The starting design is a 91-residue helical minibinder set against a DUF2442 domain-containing protein from Runella, possibly just one domain of it.

Target: MTQLQGYIGIQPTIKKIGFTSGGKMSVEFLDGRKIVTPLNRFPSIEKLSAQQRKAWQIIDGIMFSFVDCDEVYHISQLLGKDEFEK

Starting design: SKFEKLFDFEKLLDDEGLSYIEKFEKMAEYYAADGDEEKAGVVKQLKELIKDVPEKSQSKLFRVVYYAFLDKDPEEAEEAFKKFLKRIQNQ

The two are predicted to dock like this:
Amino acid sequence: MTQLQGYIGIQPTIKKIGFTSGGKMSVEFLDGRKIVTPLNRFPSIEKLSAQQRKAWQIIDGIMFSFVDCDEVYHISQLLGKDEFEK
Amino acid sequence: SKFEKLFDFEKLLDDEGLSYIEKFEKMAEYYAADGDEEKAGVVKQLKELIKDVPEKSQSKLFRVVYYAFLDKDPEEAEEAFKKFLKRIQNQ
């Protein structure tokens, strides 16, 4: 256990991607956190078929895509962090 | 102004007048102009690796190198890129 609370200084790492019965995307991290998001801001994922969504790709633990998707997403896009400010 | 960046990733990404090879070239030019010769050199090397890769995959690979540079030093980013490239070539 650490003295710091929360995930300060912890690099999040993607474990897997899934989809809920309500059509939302679920991104699960190795540390047990899960982000569930609607797909309206991810049109390149939203247009994928159910079968295409099964072919998810995790890239270096910090990026994700799908075999038939021409977009690549960084973890920061899940929470709205502005990657140009890094 | 001096605060305007020579490189705007989203504008470069959206420029339909450029091939992805040309986009890699401009990314390398940006890093060289910013004084980051190590990133510029990595981008130039990676550009050579994608010349025979389909444009759809080049699109994904361009995004991968940019995003990897956000979190990694240039050597680590190059390794992440090459690992992904190998995976998509084996699909």
């Amino acid at each position: 256990m650490t003295q710091l609370q929360g995930y300060i200084g912890i690099q999040p790492t993607i474990k897997k991607i899934g989809f809920t019965s309500g059509g939302k995307m679920s991104v699960e991290f190795l540390d047990g956190r899960k982000i569930v998001t609607p797909l309206n801001r991810f049109p390149s994922i939203e247009k994928l078929s159910a079968q295409q969504r099964k072919a998810w790709q995790i890239i270096d633990g910090i990026m994700f895509s799908f075999v038939d998707c021409d977009e690549v997403y960084h973890i920061s896009q899940l929470l709205g962090k502005d990657e140009f400010e890094k | 102004s001096k605060f305007e960046k020579l490189f705007d990733f989203e504008k470069l990404l959206d420029d339909e007048g450029l091939s992805y090879i040309e986009k890699f070239e401009k990314m390398a030019e940006y890093y060289a102009a910013d004084g980051d010769e190590e990133k510029a050199g990595v981008v130039k090397q990676l550009k050579e690796l994608i010349k025979d890769v389909p444009e759809k995959s080049q699109s994904k690979l361009f995004r991968v190198v940019y995003y990897a540079f956000l979190d990694k030093d240039p050597e680590e980013a190059e390794e992440a890129f090459k690992k992904f490239l190998k995976r998509i070539q084996n699909q």

Binder helix 4 lies across target Ile59, Met63 and the loop from Val67 to His74, while helix 5 meets target Ile58 through Asp60. All structures and outcomes here are computed, and none has been checked by experiment. Edits always refer to the binder.

Step 1 is K56M/F84Y. Lys56 forms a salt bridge with target Asp68, and Phe84 rests on target Ile59. Predicted affinity increases, making this the running best. Met56 lies against target Asp68 and Asp70, while Tyr84 keeps the old contact and hydrogen-bonds to target Gln57. That added bond may help, though neither edit is tested alone.

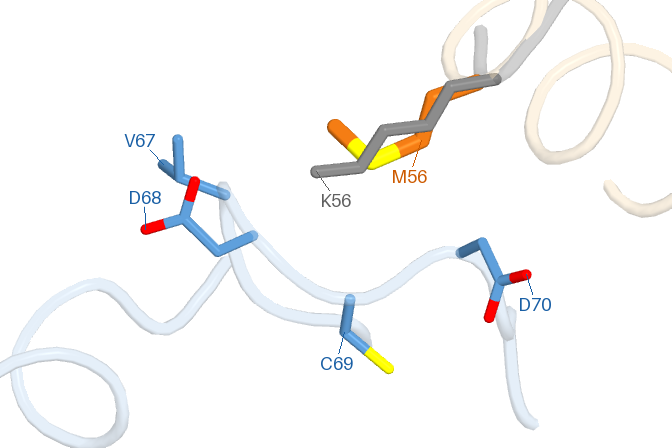
K56M beside target Val67 to Asp70, with the old side chain gray, the new one orange and target residues blue. Each close-up shows one of several predicted models, with close polar atoms joined by dashes; the description keeps to bonds found in a majority of the models.

Step 2, L70M/D71E, changes Leu70, which touches target His74, and Asp71, which hydrogen-bonds to that histidine and touches target Ile62. The pair is predicted to be harmless but brings no gain, so it is not kept. Met70 has no steady partner, and Glu71 preserves the aspartate's contacts, probably because the carboxylate remains.

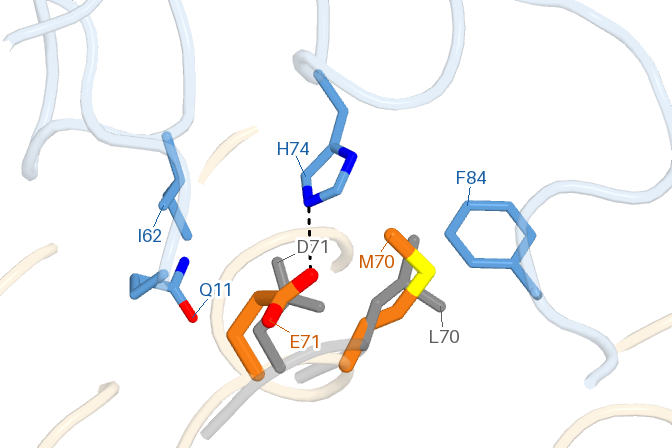
L70M/D71E near target Gln11, Ile62 and His74.

Step 3 is R63V/A80K. Arg63 forms a salt bridge with target Glu71 and leans on target Val72; Ala80 touches target Asp60. The modelled interaction gets much weaker, and the binder cannot be placed reliably. Valine cannot form the salt bridge and lysine may crowd a tight spot, so either could be responsible.

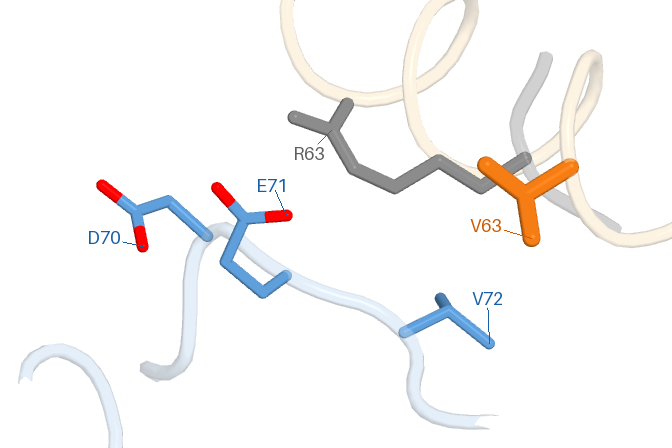
R63V beside target Asp70, Glu71 and Val72.

Step 4 combines K60V/V64F/D71M/Y84V. Lys60 hydrogen-bonds to target Gln57 and the backbone of target Phe66 and Cys69, and Val64 sits among target Ile59, Met63 and Val72. Asp71 and Tyr84 bond to target His74 and Gln57, respectively. Predicted affinity decreases sharply. No dependable arrangement emerges, but losing the lysine's amine and overfilling the hydrophobic patch are plausible causes.

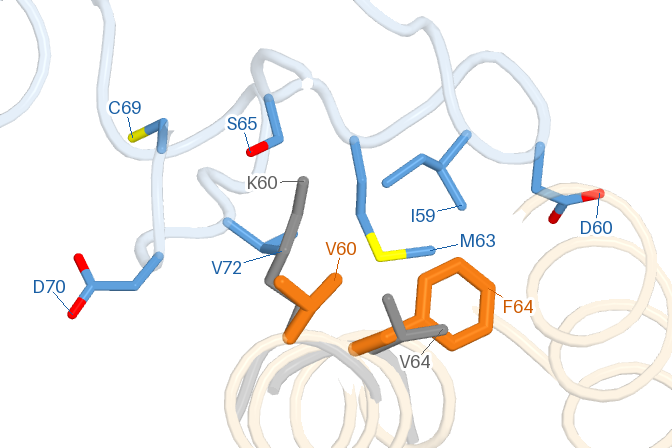
K60V/V64F laid onto the earlier design's pose, near target Ile59, Met63, Cys69 and Val72.

In step 5, F3E/R63K/D71E/Y84E replaces Phe3, which touches target Lys86, and the residues bonded to target Glu71, His74 and Gln57. This is expected to be a far weaker binder. Lys63 keeps the salt bridge and binder Glu71 its hydrogen bond, but Glu3 disengages. Glu84 and Lys60 lack the bonds to target Gln57, though binder Arg87 gains one. Trading aromatic rings for negative charges probably suits this acidic surface poorly.

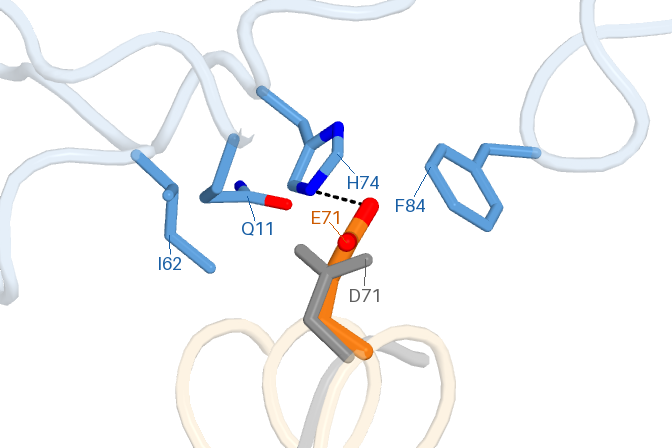
D71E with target Gln11, Ile62 and His74.

Step 6 is Y67H/A68V. Tyr67 spans target Met63, Val72, Tyr73 and His74, while Ala68 grazes target Met63. The pair is predicted to be harmful. His67 loses target Val72 and Tyr73, Val68 adds only glancing contact, and binder Lys72 stops resting on target Asp60. The smaller, more polar ring likely covers the patch less well.

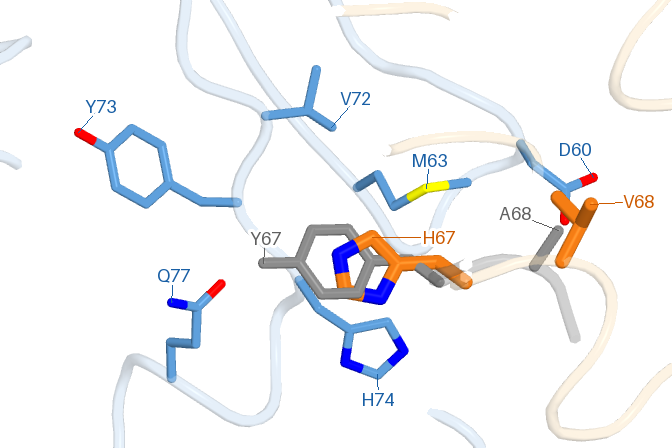
Y67H/A68V against target Met63, Val72, Tyr73 and His74.

Step 7, K60E/R63F/Y67H/Y84F, alters the lysine bonded to the target backbone, the arginine paired with target Glu71, and the tyrosines on target Met63 and Gln57. The modelled interaction gets far weaker, leaving the binder's position uncertain. Removing two positive charges and adding a negative one beside an acidic loop is a likely cause.

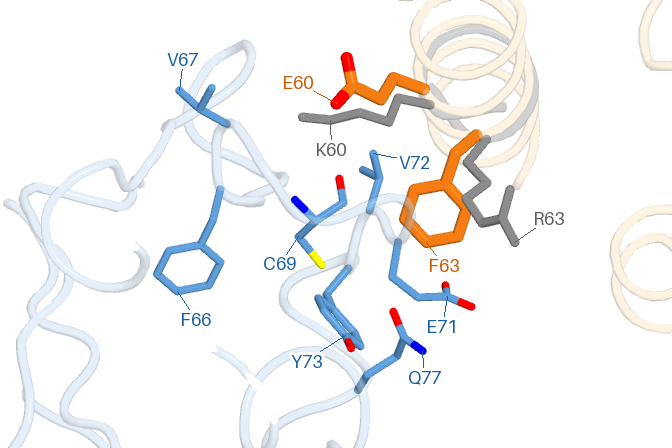
K60E/R63F superimposed on the earlier design's pose, with target Phe66, Cys69, Glu71 and Val72.

Step 8 is F9L/A80V. Phe9 has no steady target contact, and Ala80 touches target Asp60. The result is expected to be a stronger binder and becomes the running best. Leu9 stays off the interface, Val80 keeps the same partner, and binder Lys60 gains a bond to the backbone of target Val67. The helices may settle differently, but contacts at the edited sites don't explain the gain.

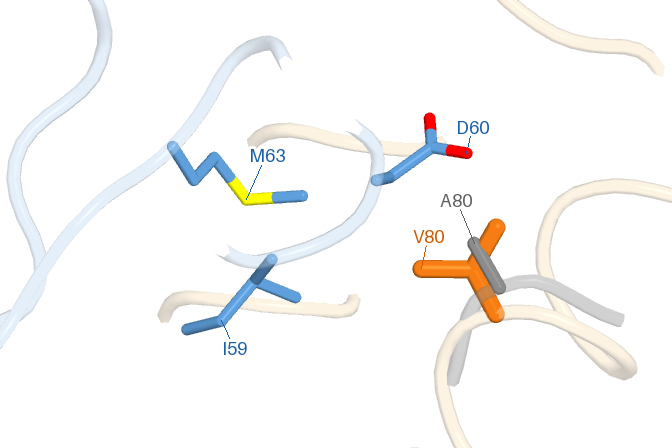
A80V near target Ile59, Asp60 and Met63.

Step 9 tries Y67E/D71Y. Tyr67 covers target Met63, Val72 and His74 and bonds to target Gln77; Asp71 bonds to target His74. Predicted affinity decreases. Glu67 loses target Val72 and Gln77, Tyr71 only brushes the histidine, and binder Arg63 loses its salt bridge. A carboxylate is probably a poor substitute for a broad ring here.

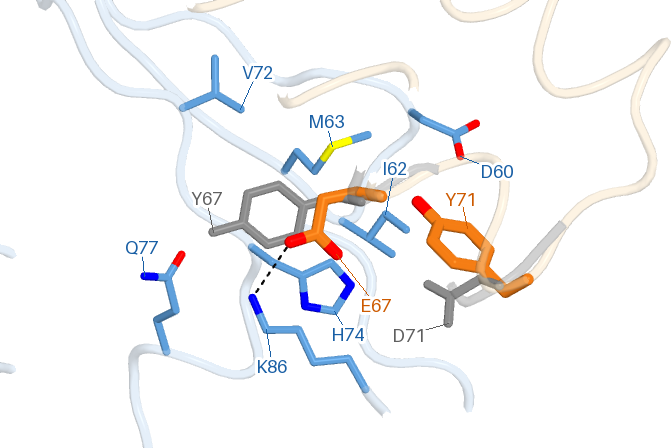
Y67E/D71Y among target Met63, Val72, His74 and Gln77.

Step 10, K60R/Y67S, replaces that same tyrosine and Lys60, now bonded to the backbone of target Phe66, Val67 and Cys69. The combination is predicted to be very harmful and yields no trustworthy complex. Arginine keeps the charge, but its flat tip may not fit where a compact amine does, and serine gives up the ring.

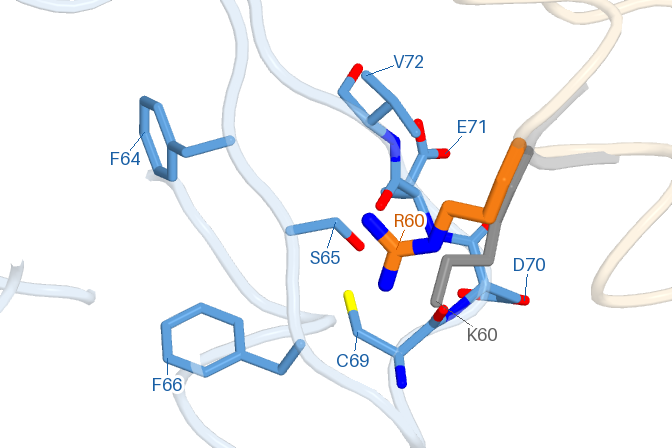
K60R laid onto the earlier design's pose, beside target Phe66, Cys69 and Asp70.

Step 11 is I50V/Y67F/A68S/L70I. Of the old residues, only Tyr67 has steady contacts in the running best, including its bond to target Gln77. The modelled interaction gets stronger, and all four edits are carried forward. Phe67 lies against target Met63, Val72, Tyr73, His74 and Gln77, so the hydroxyl appears dispensable. Ile70 reaches target His74, Ser68 grazes target Met63, Val50 has no steady contact, and binder Phe3 gains target Ser76. Closer packing may explain the result, without singling out any edit.

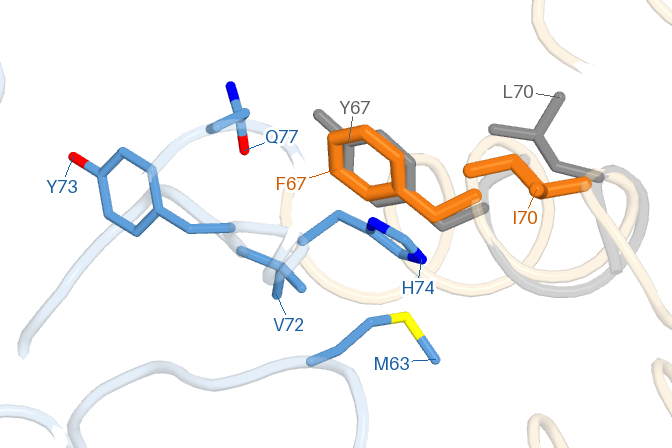
Y67F/L70I against target Met63, Val72, Tyr73, His74 and Gln77.

Step 12, K60Y/I70L, changes the lysine in the target loop and the isoleucine on target His74. Predicted affinity decreases greatly, with no reliable placement. Since earlier designs tolerate Leu70, suspicion falls mainly on tyrosine, which cannot reproduce the amine's hydrogen bonds.

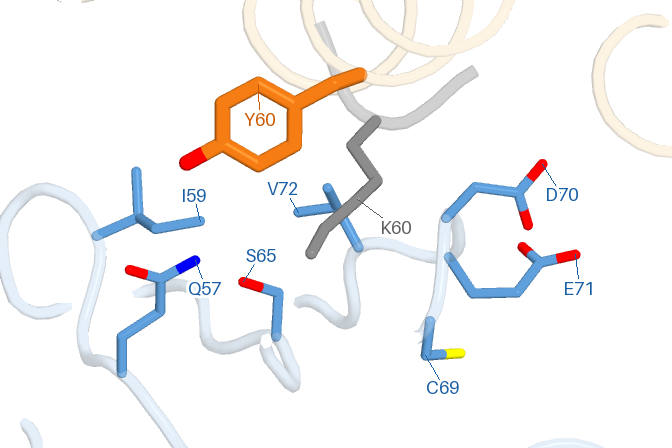
K60Y near target Gln57, Ser65, Cys69 and Val72.

Step 13 is M56H/D71T. Met56 runs along target Asp68, Cys69 and Asp70, and Asp71 now only skims target Gln11 and Ile62. This is expected to be a weaker binder. His56 loses target Asp68, perhaps because a ring follows the loop less well than a flexible chain. Thr71 makes little contact, and binder Phe3, Phe67 and Ile70 lose target Ser76, Gln77 and His74, respectively.

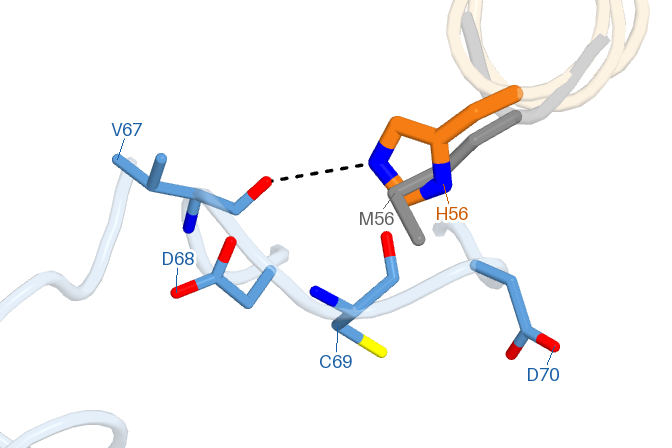
M56H alongside target Val67 to Asp70.

Step 14 makes S1T/S59G/K60R/F67A. Ser1 brushes target Glu85, Ser59 bonds to the backbone of target Asp70, Lys60 holds the same loop, and Phe67 covers the patch around target Val72. The set is predicted to be highly harmful, and no credible docking results. Arginine again arrives with loss of the ring, so their effects can't be separated; glycine may also loosen the helix.

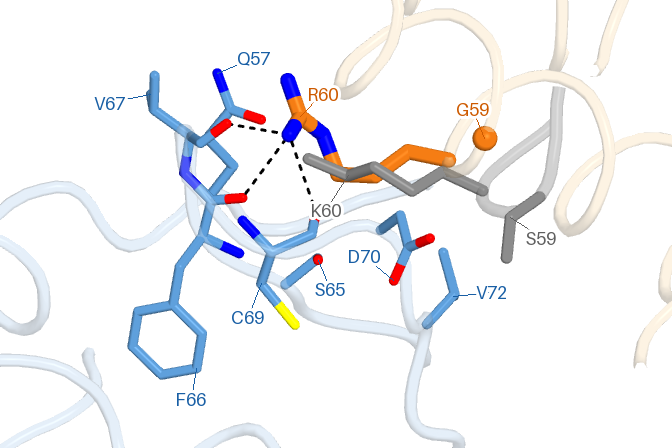
S59G/K60R with target Gln57, Phe66, Val67, Cys69 and Asp70.

Step 15, K60W/R87L, replaces two residues bonded to the target backbone: Lys60 at target Phe66, Val67 and Cys69, and Arg87 at target Ile58. The modelled interaction gets much weaker. Trp60 touches target Ile59, Asp70 and Val72 and bonds to target Ser65, while Leu87 finds no steady partner. Added bulk apparently cannot make up for the lost backbone bonds.

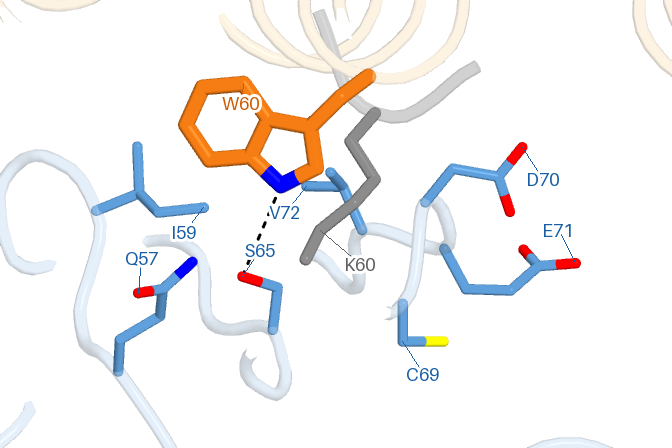
K60W among target Ile59, Ser65, Asp70 and Val72.

Step 16 is S68G/D71L. Both old residues make only light contact, Ser68 with target Met63 and Asp71 with target Gln11 and Ile62. Predicted affinity decreases steeply. Gly68 loses contact, Leu71 takes over target His74 from binder Ile70, and binder Phe3 and Phe67 lose target Ser76 and Gln77. These shifts hardly explain so large a drop; the end of helix 4 may be destabilized.

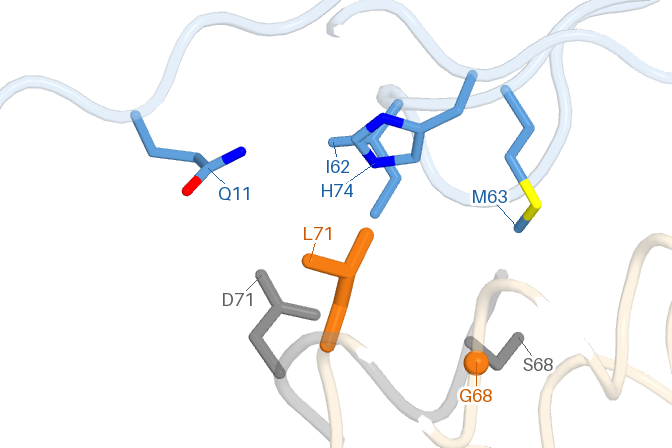
S68G/D71L near target Ile62, Met63 and His74.

Step 17, S59Y/I70H, changes the serine bonded to the backbone of target Asp70 and the isoleucine on target His74. The variant is expected to be a much weaker binder. Tyr59 bonds to target Glu71 instead, His70 has no steady contact, and binder Lys60 trades its bond to target Val67 for one to target Ser65. The large tyrosine may disturb the fit against the loop.

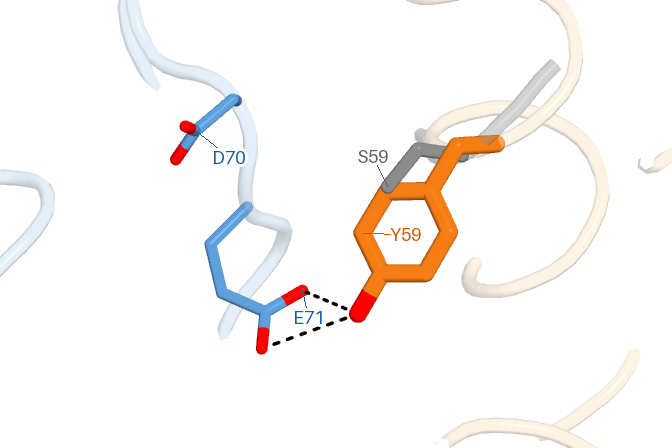
S59Y beside target Asp70 and Glu71.

The overall best is the design from step 11, carrying F9L/I50V/K56M/Y67F/A68S/L70I/A80V/F84Y. Its interface is confidently modelled, and its predicted affinity is far above the start's.

Final design: SKFEKLFDLEKLLDDEGLSYIEKFEKMAEYYAADGDEEKAGVVKQLKELVKDVPEMSQSKLFRVVYFSFIDKDPEEAEEVFKKYLKRIQNQ

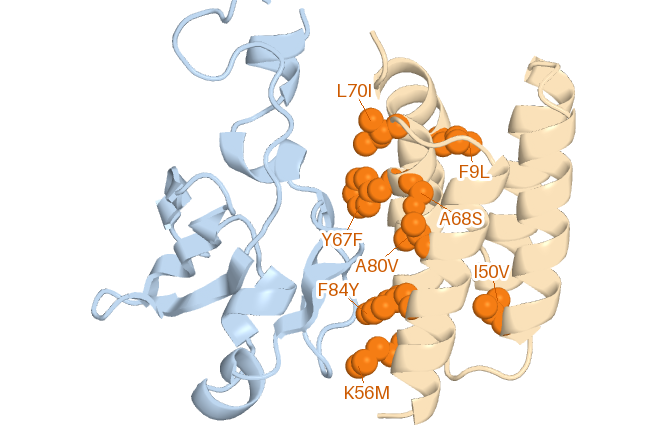
The final complex, with the target pale blue, the binder pale orange and side chains that differ from the start as orange spheres.

The predictions favor a binder with Lys60 donating hydrogen bonds to the target backbone, Arg63 pairing with target Glu71, and a small Ser59 bonding to the same loop. Alongside these, they favor compact Val64 and aromatic Phe67 over target Met63 and Val72. The binder's edges are suited by flexible Met56, branched Ile70 and Val80, and polar bonds from Lys72, Tyr84 and Arg87 to target Asp60, Gln57 and Ile58, respectively.

Because edits always come in groups, these preferences are inferences. The most consistent warning is against replacing binder Lys60, since every such variant, even with arginine, is predicted to bind far more weakly. The predictions also disfavor small or strongly polar residues at binder position 67, glycine in helix 4, and new negative charges facing this acidic surface.